User: The target is a DUF479 domain-containing protein from a Saprospiraceae bacterium: MNFLAHFLLVQHNESWIVGNYIADFIKGNAIYAYPADVQEGIRVHRAIDTFTDQHPVVLQGVRRLRERHSKYSPVLVDVYYDYVLSLHWDKYTDQELLDFTRSMYAVLESHAALLPESFQRRLELMIADDWLMRYTNLEGLEEAFHRIKRRASKPELFDRAVDSLLAHLPALEEEFQLFFPELMVEVEVTARERPGG

The starting binder is a nanobody, numbered sequentially along its chain: QVQLQESGGGLVQAGGSLRLSCAASGSKIENYVNGWYRQAPGKQRELVAAIVPTGRTLYANSVKGRFTISRDNAANTVYLQMNSLKPEDTAVYYCNVETLKQVLTGSGYWGQGTQVTVSS

Predicted starting complex, target first:
């Protein structure tokens, strides 16, 4: 799952939103430089990814893509699932998609002082390029895959990634609607904790 | 609108079993995420088990293999079979029903709770 899905799942806790934003860039003991509630958000992000990566329904979608996209098939499914979430947004929340993305950027900006300068510049780029909305349409997905493959060791494995999405969209939609309710409930154990008494 | 009533709690020795029931009225629970939560004194409420509308089940790690959630759609009732009970399972148990949107907000319907006490 990418940022859109992660932020939807943790939106009730601003520190968890921050933790989910930085989680992919934090390694080893660097996690301990952040407040405890941000550390929890990083752990929740990793738990979401672990649950997703091991889920039989998700793996079915990954296997379908393997012949054309090989080792990058999990990366494609992660991007595709944010797109599928955006197509069915009204099923999972009453918030408007655009308003949600703006509120997430506002939360991240309000906590920017917690972040190293490099993350602050990265946040400015994220907002300016509207990364959360980029995965919500096919033109944005083309741009996203073009950017991703420039960093890949085998960029040809991203060729026709949007064509693969369109060819398999009904199957991906069916898989997502089985998978995502289970993920929502799995996050429940951590996302619904009440402050201690 | 949706009303929930838990029953089946009580006092039991460690290693024993209890079966909790949550009878619902006002809506068909098969269209909701159905959950059992528990709250021990001085602790936060935690999810124990859930069943999604498709019928798939999820469990907290602390109860896997010991507890089973099930749903009887004709009776509009969800159950929690609790086996191999331990003193740390002592808590008030609540049933809960939520639409997918309510899962995100925690704003679903709750029962009044039923006490489970496991003596050593």
């Amino acid at each position: 799952m990418n940022f859109l899905a992660h932020f939807l799942l943790v939106q009730h806790n601003e520190s968890w939103i921050v933790g989910n934003y930085i989680a992919d860039f934090i390694k080893g003991n660097a996690i301990y430089a952040y407040p405890a509630d941000v550390q929890e958000g990083i752990r929740v992000h990793r738990a979401i990814d672990t649950f997703t990566d091991q889920h039989p329904v998700v793996l079915q979608g990954v296997r379908r893509l393997r012949e054309r996209h090989s080792k990058y098939s999990p990366v494609l499914v992660d991007v595709y699932y944010d797109y599928v979430l955006s197509l069915h947004w009204d099923k999972y929340t009453d918030q408007e998609l655009l308003d949600f993305t703006r509120s997430m950027y506002a939360v991240l900006e309000s906590h920017a002082a917690l972040l190293p300068e490099s993350f602050q510049r990265r946040l400015e780029l994220m907002i300016a390029d509207d990364w959360l909305m980029r995965y919500t349409n096919l033109e944005g997905l083309e741009e996203a895959f073009h950017r991703i493959k420039r960093r890949a060791s085998k960029p040809e494995l991203f060729d026709r990634a949007v064509d693969s999405l369109l060819a398999h969209l009904p199957a991906l939609e069916e898989e997502f609607q089985l998978f995502f309710p289970e993920l929502m409930v799995e996050v429940e154990v951590t996302a619904r904790e009440r402050p201690g008494g | 609108q949706v009303q929930l009533q838990e029953s089946g709690g009580g006092l039991v020795q460690a290693g024993g079993s209890l079966r909790l029931s949550c009878a619902a009225s006002g809506s068909k629970i098969e269209n909701y995420v159905n959950g059992w939560y528990r709250q021990a004194p001085g602790k936060q409420r935690e999810l124990v088990a859930a069943i999604v509308p498709t019928g798939r089940t999820l469990y907290a790690n602390s109860v896997k293999g010991r507890f089973t959630i099930s749903r009887d759609n004709a009776a509009n009732t969800v159950y929690l079979q609790m086996n191999s009970l331990k003193p740390e399972d002592t808590a008030v148990y609540y049933c809960n029903v939520e639409t997918l949107k309510q899962v995100l907000t925690g704003s679903g319907y709750w029962g009044q709770g039923t006490q489970v006490t496991v003596s050593s």

Where do they meet?

Expert: The target site includes helical residues Leu8, Leu9, Asp90 to Tyr92 and much of Pro181 to Val189, plus loop residues Thr93 and Asp94. The nanobody approaches mainly with CDR2, CDR3 and its framework. All structures and outcomes here are computed, and none is confirmed by experiment.

User: What does p.Ala50Ser/p.Val52Ile do in the binder's CDR2?

Expert: Computed binding goes down. Ile52 meets target Val185 more fully than valine does, while Ser50, like alanine, only grazes it. These contacts don't explain the drop, and the starting design remains the incumbent.

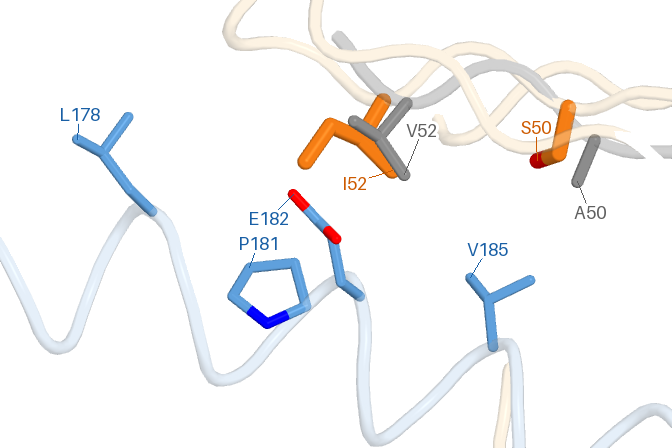
p.Ala50Ser/p.Val52Ile near target Pro181 and Val185, with old side chains gray, new ones orange and target residues blue. Each close-up shows one of several predicted models, with close polar atoms joined by dashes; a bond that most other predictions lack is treated as absent in the text.

User: And p.Thr54Ile/p.Leu104Phe?

Expert: The calculation strongly disfavors it. In the incumbent, CDR2's Thr54 skims target Leu178, and CDR3's Leu104 nestles against the hydrophobic Leu8, Leu9 and Met184. The mutant cannot be placed reliably, so its contacts offer no explanation.

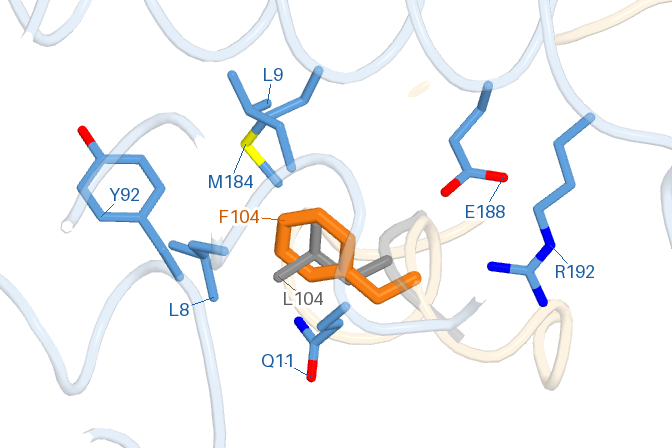
p.Leu104Phe with target Leu8, Leu9 and Met184.

User: What about p.Arg56Phe/p.Glu98Lys?

Expert: This is predicted to strengthen binding and becomes the incumbent. Phe56 stays against target Glu182, without arginine's salt bridge. In CDR3, Glu98 has no stable partner, whereas Lys98 forms a salt bridge with target Glu188. A positive charge plausibly suits this acidic helix, though either mutation could be responsible.

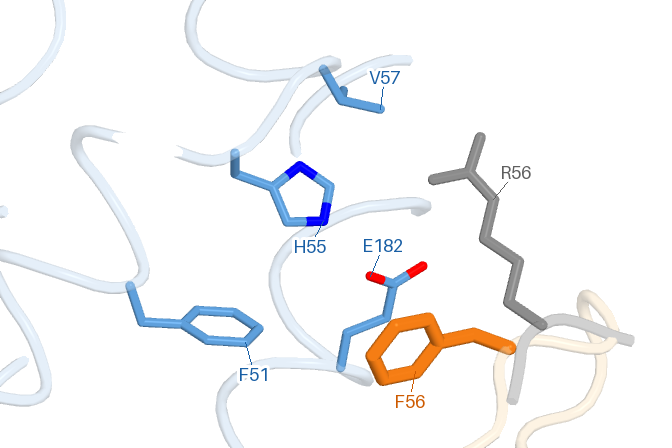
p.Arg56Phe with target Phe51 and Glu182.

User: How does p.Val52Ile fare alone on this background?

Expert: It is expected to enhance affinity and is carried forward. Valine only brushes target Pro181, Glu182 and Val185, while the larger isoleucine rests against Glu182, probably filling a gap. The earlier loss may therefore reflect Ser50 or the different background.

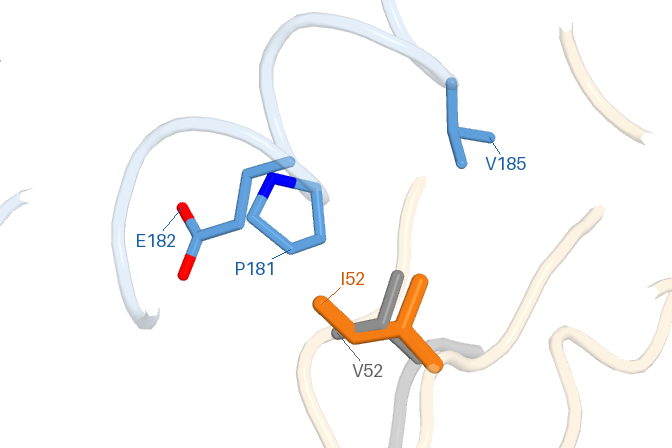
p.Val52Ile with target Pro181, Glu182 and Val185.

User: And p.Ile52Val/p.Leu58Phe?

Expert: Computed binding falls sharply. Position 52 returns to glancing contacts. In CDR2, Phe58 adds target Glu182 to leucine's partners, Val185 and Glu186, while binder Leu100 trades target Met184 for Lys91. Undoing the isoleucine probably accounts for some of the loss.

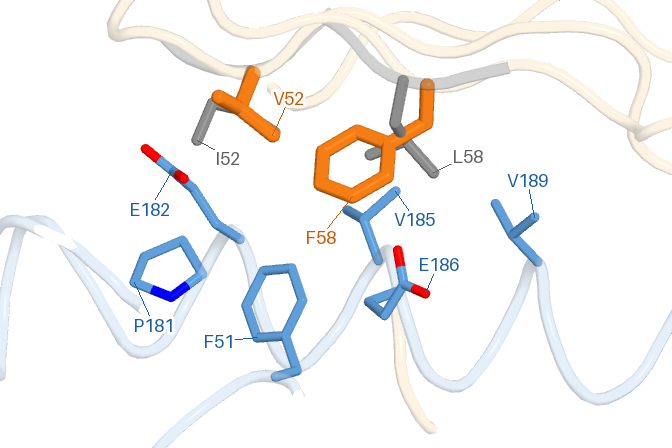
p.Ile52Val/p.Leu58Phe with target Glu182, Val185 and Glu186.

User: In CDR3, what does p.Lys101Leu do?

Expert: It is predicted to weaken binding. Lys101 lies along target Lys91 to Asp94, donating a hydrogen bond to the Asp90 backbone and forming a salt bridge with Asp94. Leucine keeps much of the packing but neither polar interaction, which likely explains the cost.

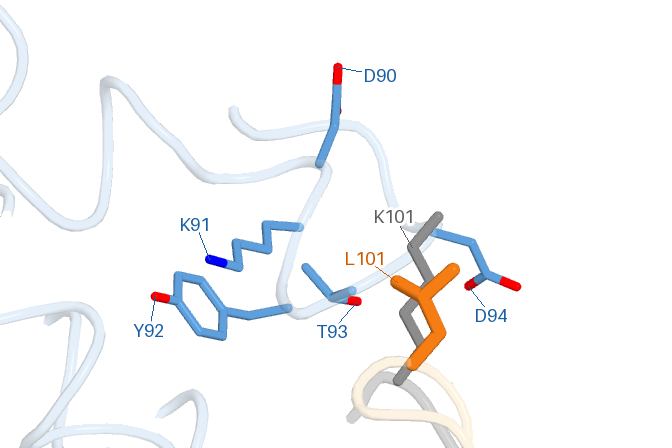
p.Lys101Leu with target Asp90 to Asp94.

User: What about p.Phe56Arg/p.Lys101Tyr?

Expert: The pair is computed to be highly unfavorable. Arg56 regains its salt bridge with target Glu182. Tyr101 preserves the packing and the hydrogen bond to target Asp90, but has no charge to offer Asp94. That may matter, although the two effects can't be separated.

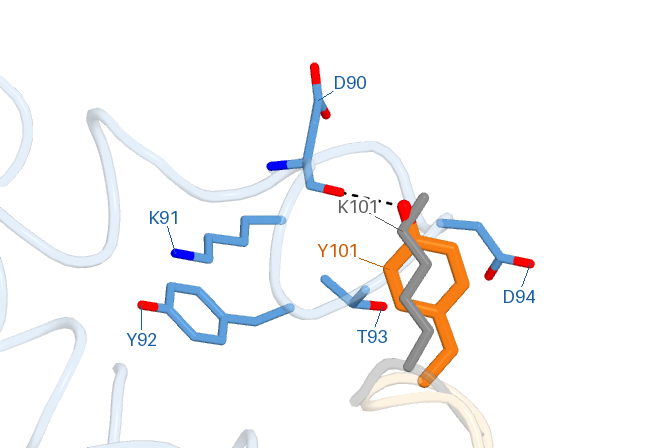
p.Lys101Tyr with target Asp90 to Asp94.

User: And p.Phe56Ile/p.Tyr59Leu in CDR2?

Expert: Computed binding is about unchanged, so the incumbent stays. Isoleucine replaces the ring against target Glu182, and position 59 only grazes target Val189 either way. An aromatic at 56 seems dispensable here.

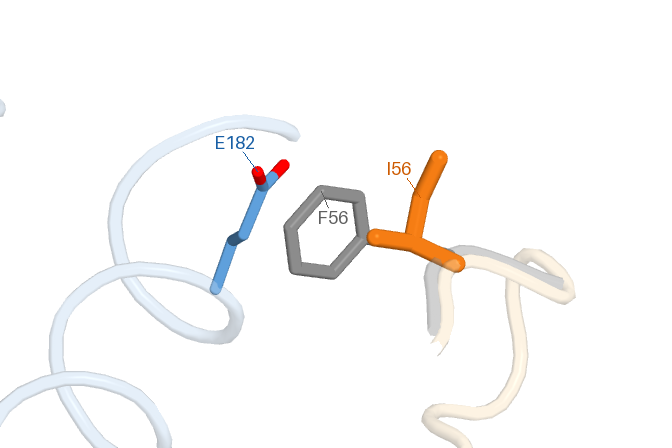
p.Phe56Ile with target Glu182.

User: How about p.Phe56Tyr/p.Leu100Ile?

Expert: The calculation has no clear preference, and neither mutation is kept. Tyr56 adds a hydrogen bond to target Glu186, with no evident net gain. In CDR3, Ile100 sits against target Tyr92, Pro181 and Met184, as leucine does.

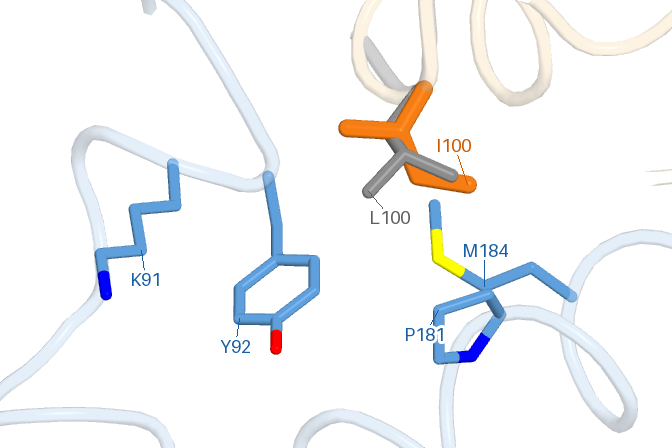
p.Leu100Ile with target Tyr92, Pro181 and Met184.

User: And p.Phe56Tyr/p.Leu58Ser?

Expert: Computed binding goes up, making this the incumbent. Tyr56 touches target Phe51, Glu182 and Glu186. Ser58 gives up leucine's packing against target Val185 and Glu186, and both new side chains hydrogen-bond to Glu186. Binder Ile52 also reaches Val185. Hydroxyls appear to suit this carboxylate, but serine is not tested alone.

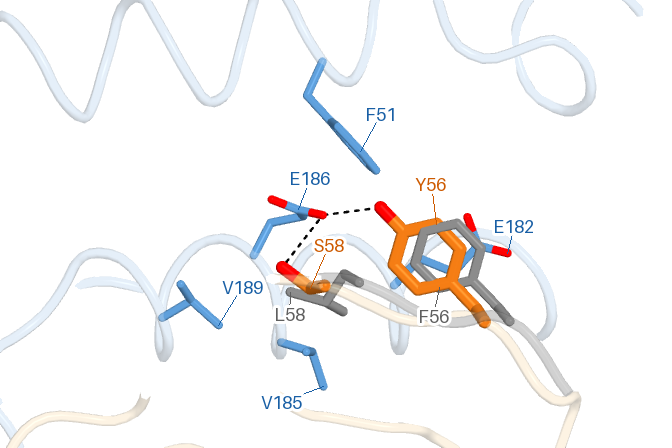
p.Phe56Tyr/p.Leu58Ser with target Phe51, Glu182, Val185 and Glu186.

User: What happens with p.Tyr56Gly?

Expert: It is expected to reduce affinity. Glycine loses target Phe51 and Glu186, including the hydrogen bond, and hardly reaches Glu182. A substantial side chain seems useful here.

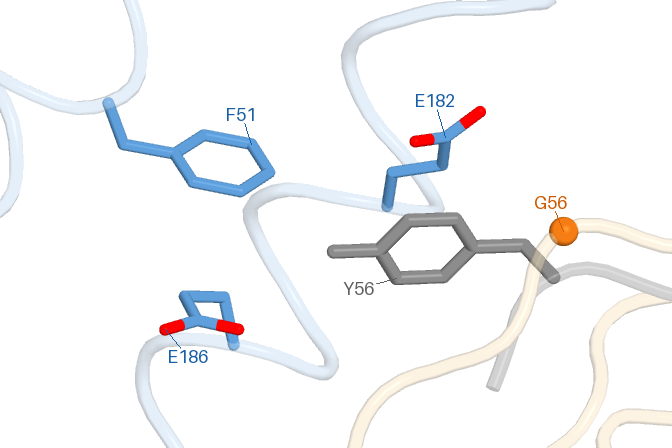
p.Tyr56Gly with target Phe51, Glu182 and Glu186.

User: What about p.Ser58Lys/p.Leu100Gln?

Expert: The calculation disfavors it. Lys58 replaces serine's hydrogen bond with a salt bridge to target Glu186 and lies against Val185 and Val189. Gln100 loses target Lys91 and puts an amide beside Tyr92, Pro181 and Met184. That largely nonpolar patch may resist a polar group, but either mutation could carry the cost.

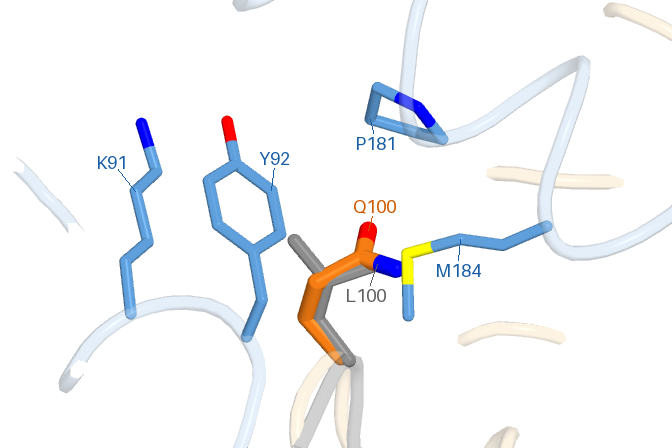
p.Leu100Gln with target Lys91, Tyr92, Pro181 and Met184.

User: And p.Asn31Leu/p.Ser58Phe?

Expert: Computed binding goes down. Position 31, in CDR1, has no consistent target contact before or after. Phe58 covers target Val185, Glu186 and Val189 but loses the hydrogen bond, while binder Ile52 slips off Val185 and Tyr56 packs less against Glu186. The ring may disturb its neighbors.

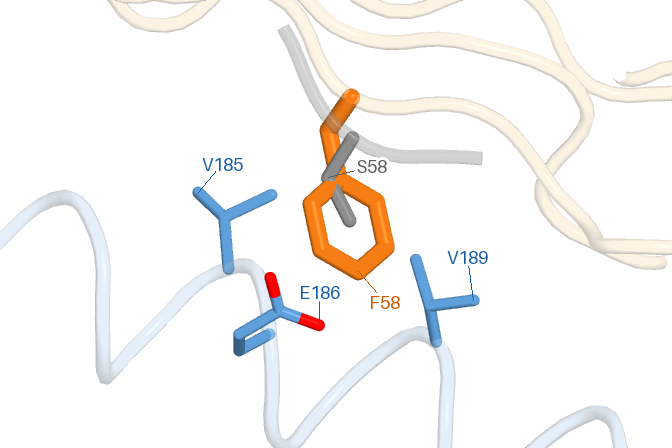
p.Ser58Phe with target Val185, Glu186 and Val189.

User: How does p.Ala50Tyr/p.Ser58Tyr do?

Expert: It is predicted to weaken binding greatly. Tyr50 reaches target Val185 and Val189 and hydrogen-bonds to Glu188, while Tyr58 bonds to Glu193 instead of Glu186. Binder Leu47, Ile52 and Tyr56 each lose packing, suggesting that the added bulk displaces a better arrangement.

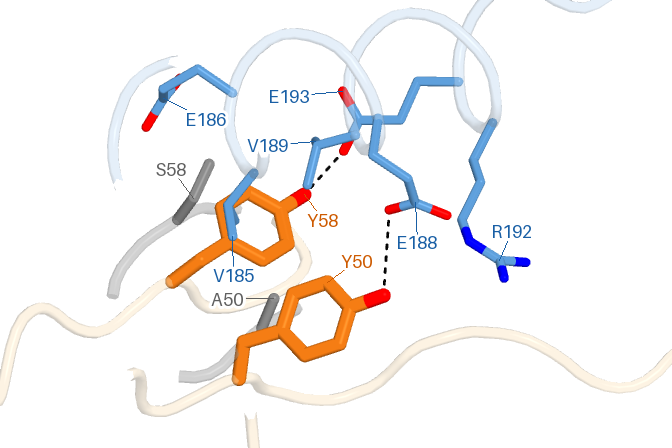
p.Ala50Tyr/p.Ser58Tyr with target Val185, Glu186, Glu188, Val189 and Glu193.

User: What about p.Thr57Val/p.Ser107Asn?

Expert: The pair is computed to be roughly neutral and isn't adopted. CDR2 position 57 only skims target Glu186 and CDR3 position 107 has no lasting partner, with either residue, so little changes at the interface.

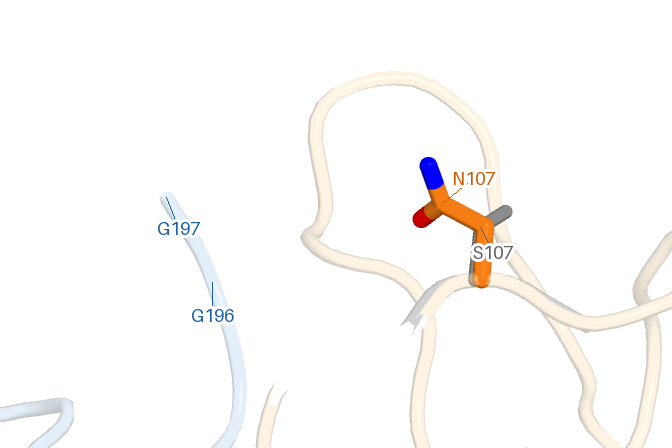
p.Ser107Asn with target Gly196 and Gly197.

User: And p.Lys101Arg?

Expert: Computed binding holds level, and lysine stays. Arginine keeps the hydrogen bond to the target's Asp90 backbone and the salt bridge with Asp94, consistent with either long cationic side chain serving.

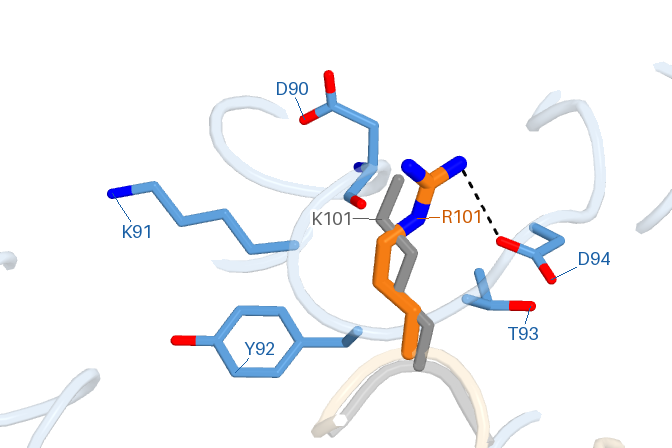
p.Lys101Arg with target Asp90 to Asp94.

User: What does p.Leu104Trp do?

Expert: It is expected to leave affinity much the same. Tryptophan retains target Leu8, Leu9 and Met184, adds Gln11 and Thr93, and hydrogen-bonds to the Tyr92 backbone. However, binder Val103 loses target Met184 and binder Thr105 loses Gln11, perhaps offsetting those gains. Leucine stays.

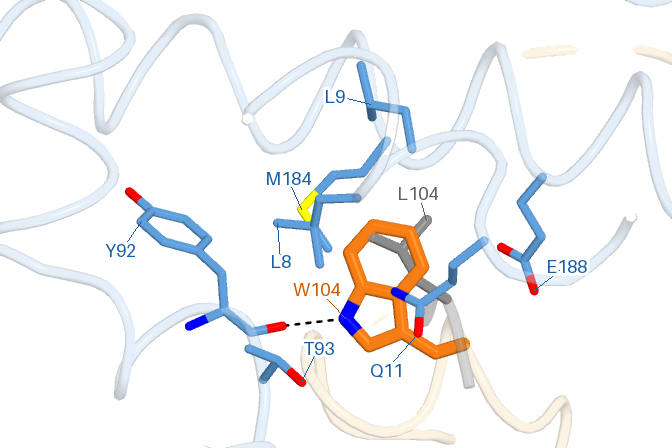
p.Leu104Trp with target Leu8, Leu9, Gln11, Tyr92 and Met184.

User: Which design is best overall?

Expert: The one carrying p.Val52Ile/p.Arg56Tyr/p.Leu58Ser/p.Glu98Lys, which has a confidently modelled interface and is predicted to bind far better than the start: QVQLQESGGGLVQAGGSLRLSCAASGSKIENYVNGWYRQAPGKQRELVAAIIPTGYTSYANSVKGRFTISRDNAANTVYLQMNSLKPEDTAVYYCNVKTLKQVLTGSGYWGQGTQVTVSS

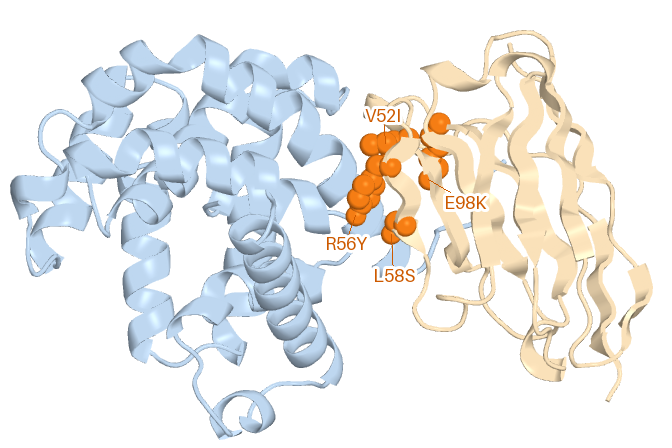
The final complex, with the target pale blue, the binder pale orange and side chains that differ from the start as orange spheres.

User: What does this target want from a binder?

Expert: The predictions favor a hydrophobic core flanked by partners for the target's acids. In CDR3, that means leucine or isoleucine at 100 against target Tyr92, Pro181 and Met184, and leucine or tryptophan at 104 against Leu8, Leu9 and Met184. Binder position 101 suits lysine or arginine, reaching target Asp90 and Asp94. Lys98 faces target Glu188, though its benefit is never isolated.

In CDR2, they favor Ile52 against target Pro181, Glu182 and Val185, with Tyr56 and a small Ser58 sharing Glu186. Framework Leu47 supports this by resting on target Glu188 and Val189.

They argue against removing the charge at binder position 101 or the side chain at 56. Aromatics at 50 or 58 and glutamine at 100 also look unpromising, although that evidence comes only from paired mutations. Extra contacts are not enough when neighboring residues lose theirs.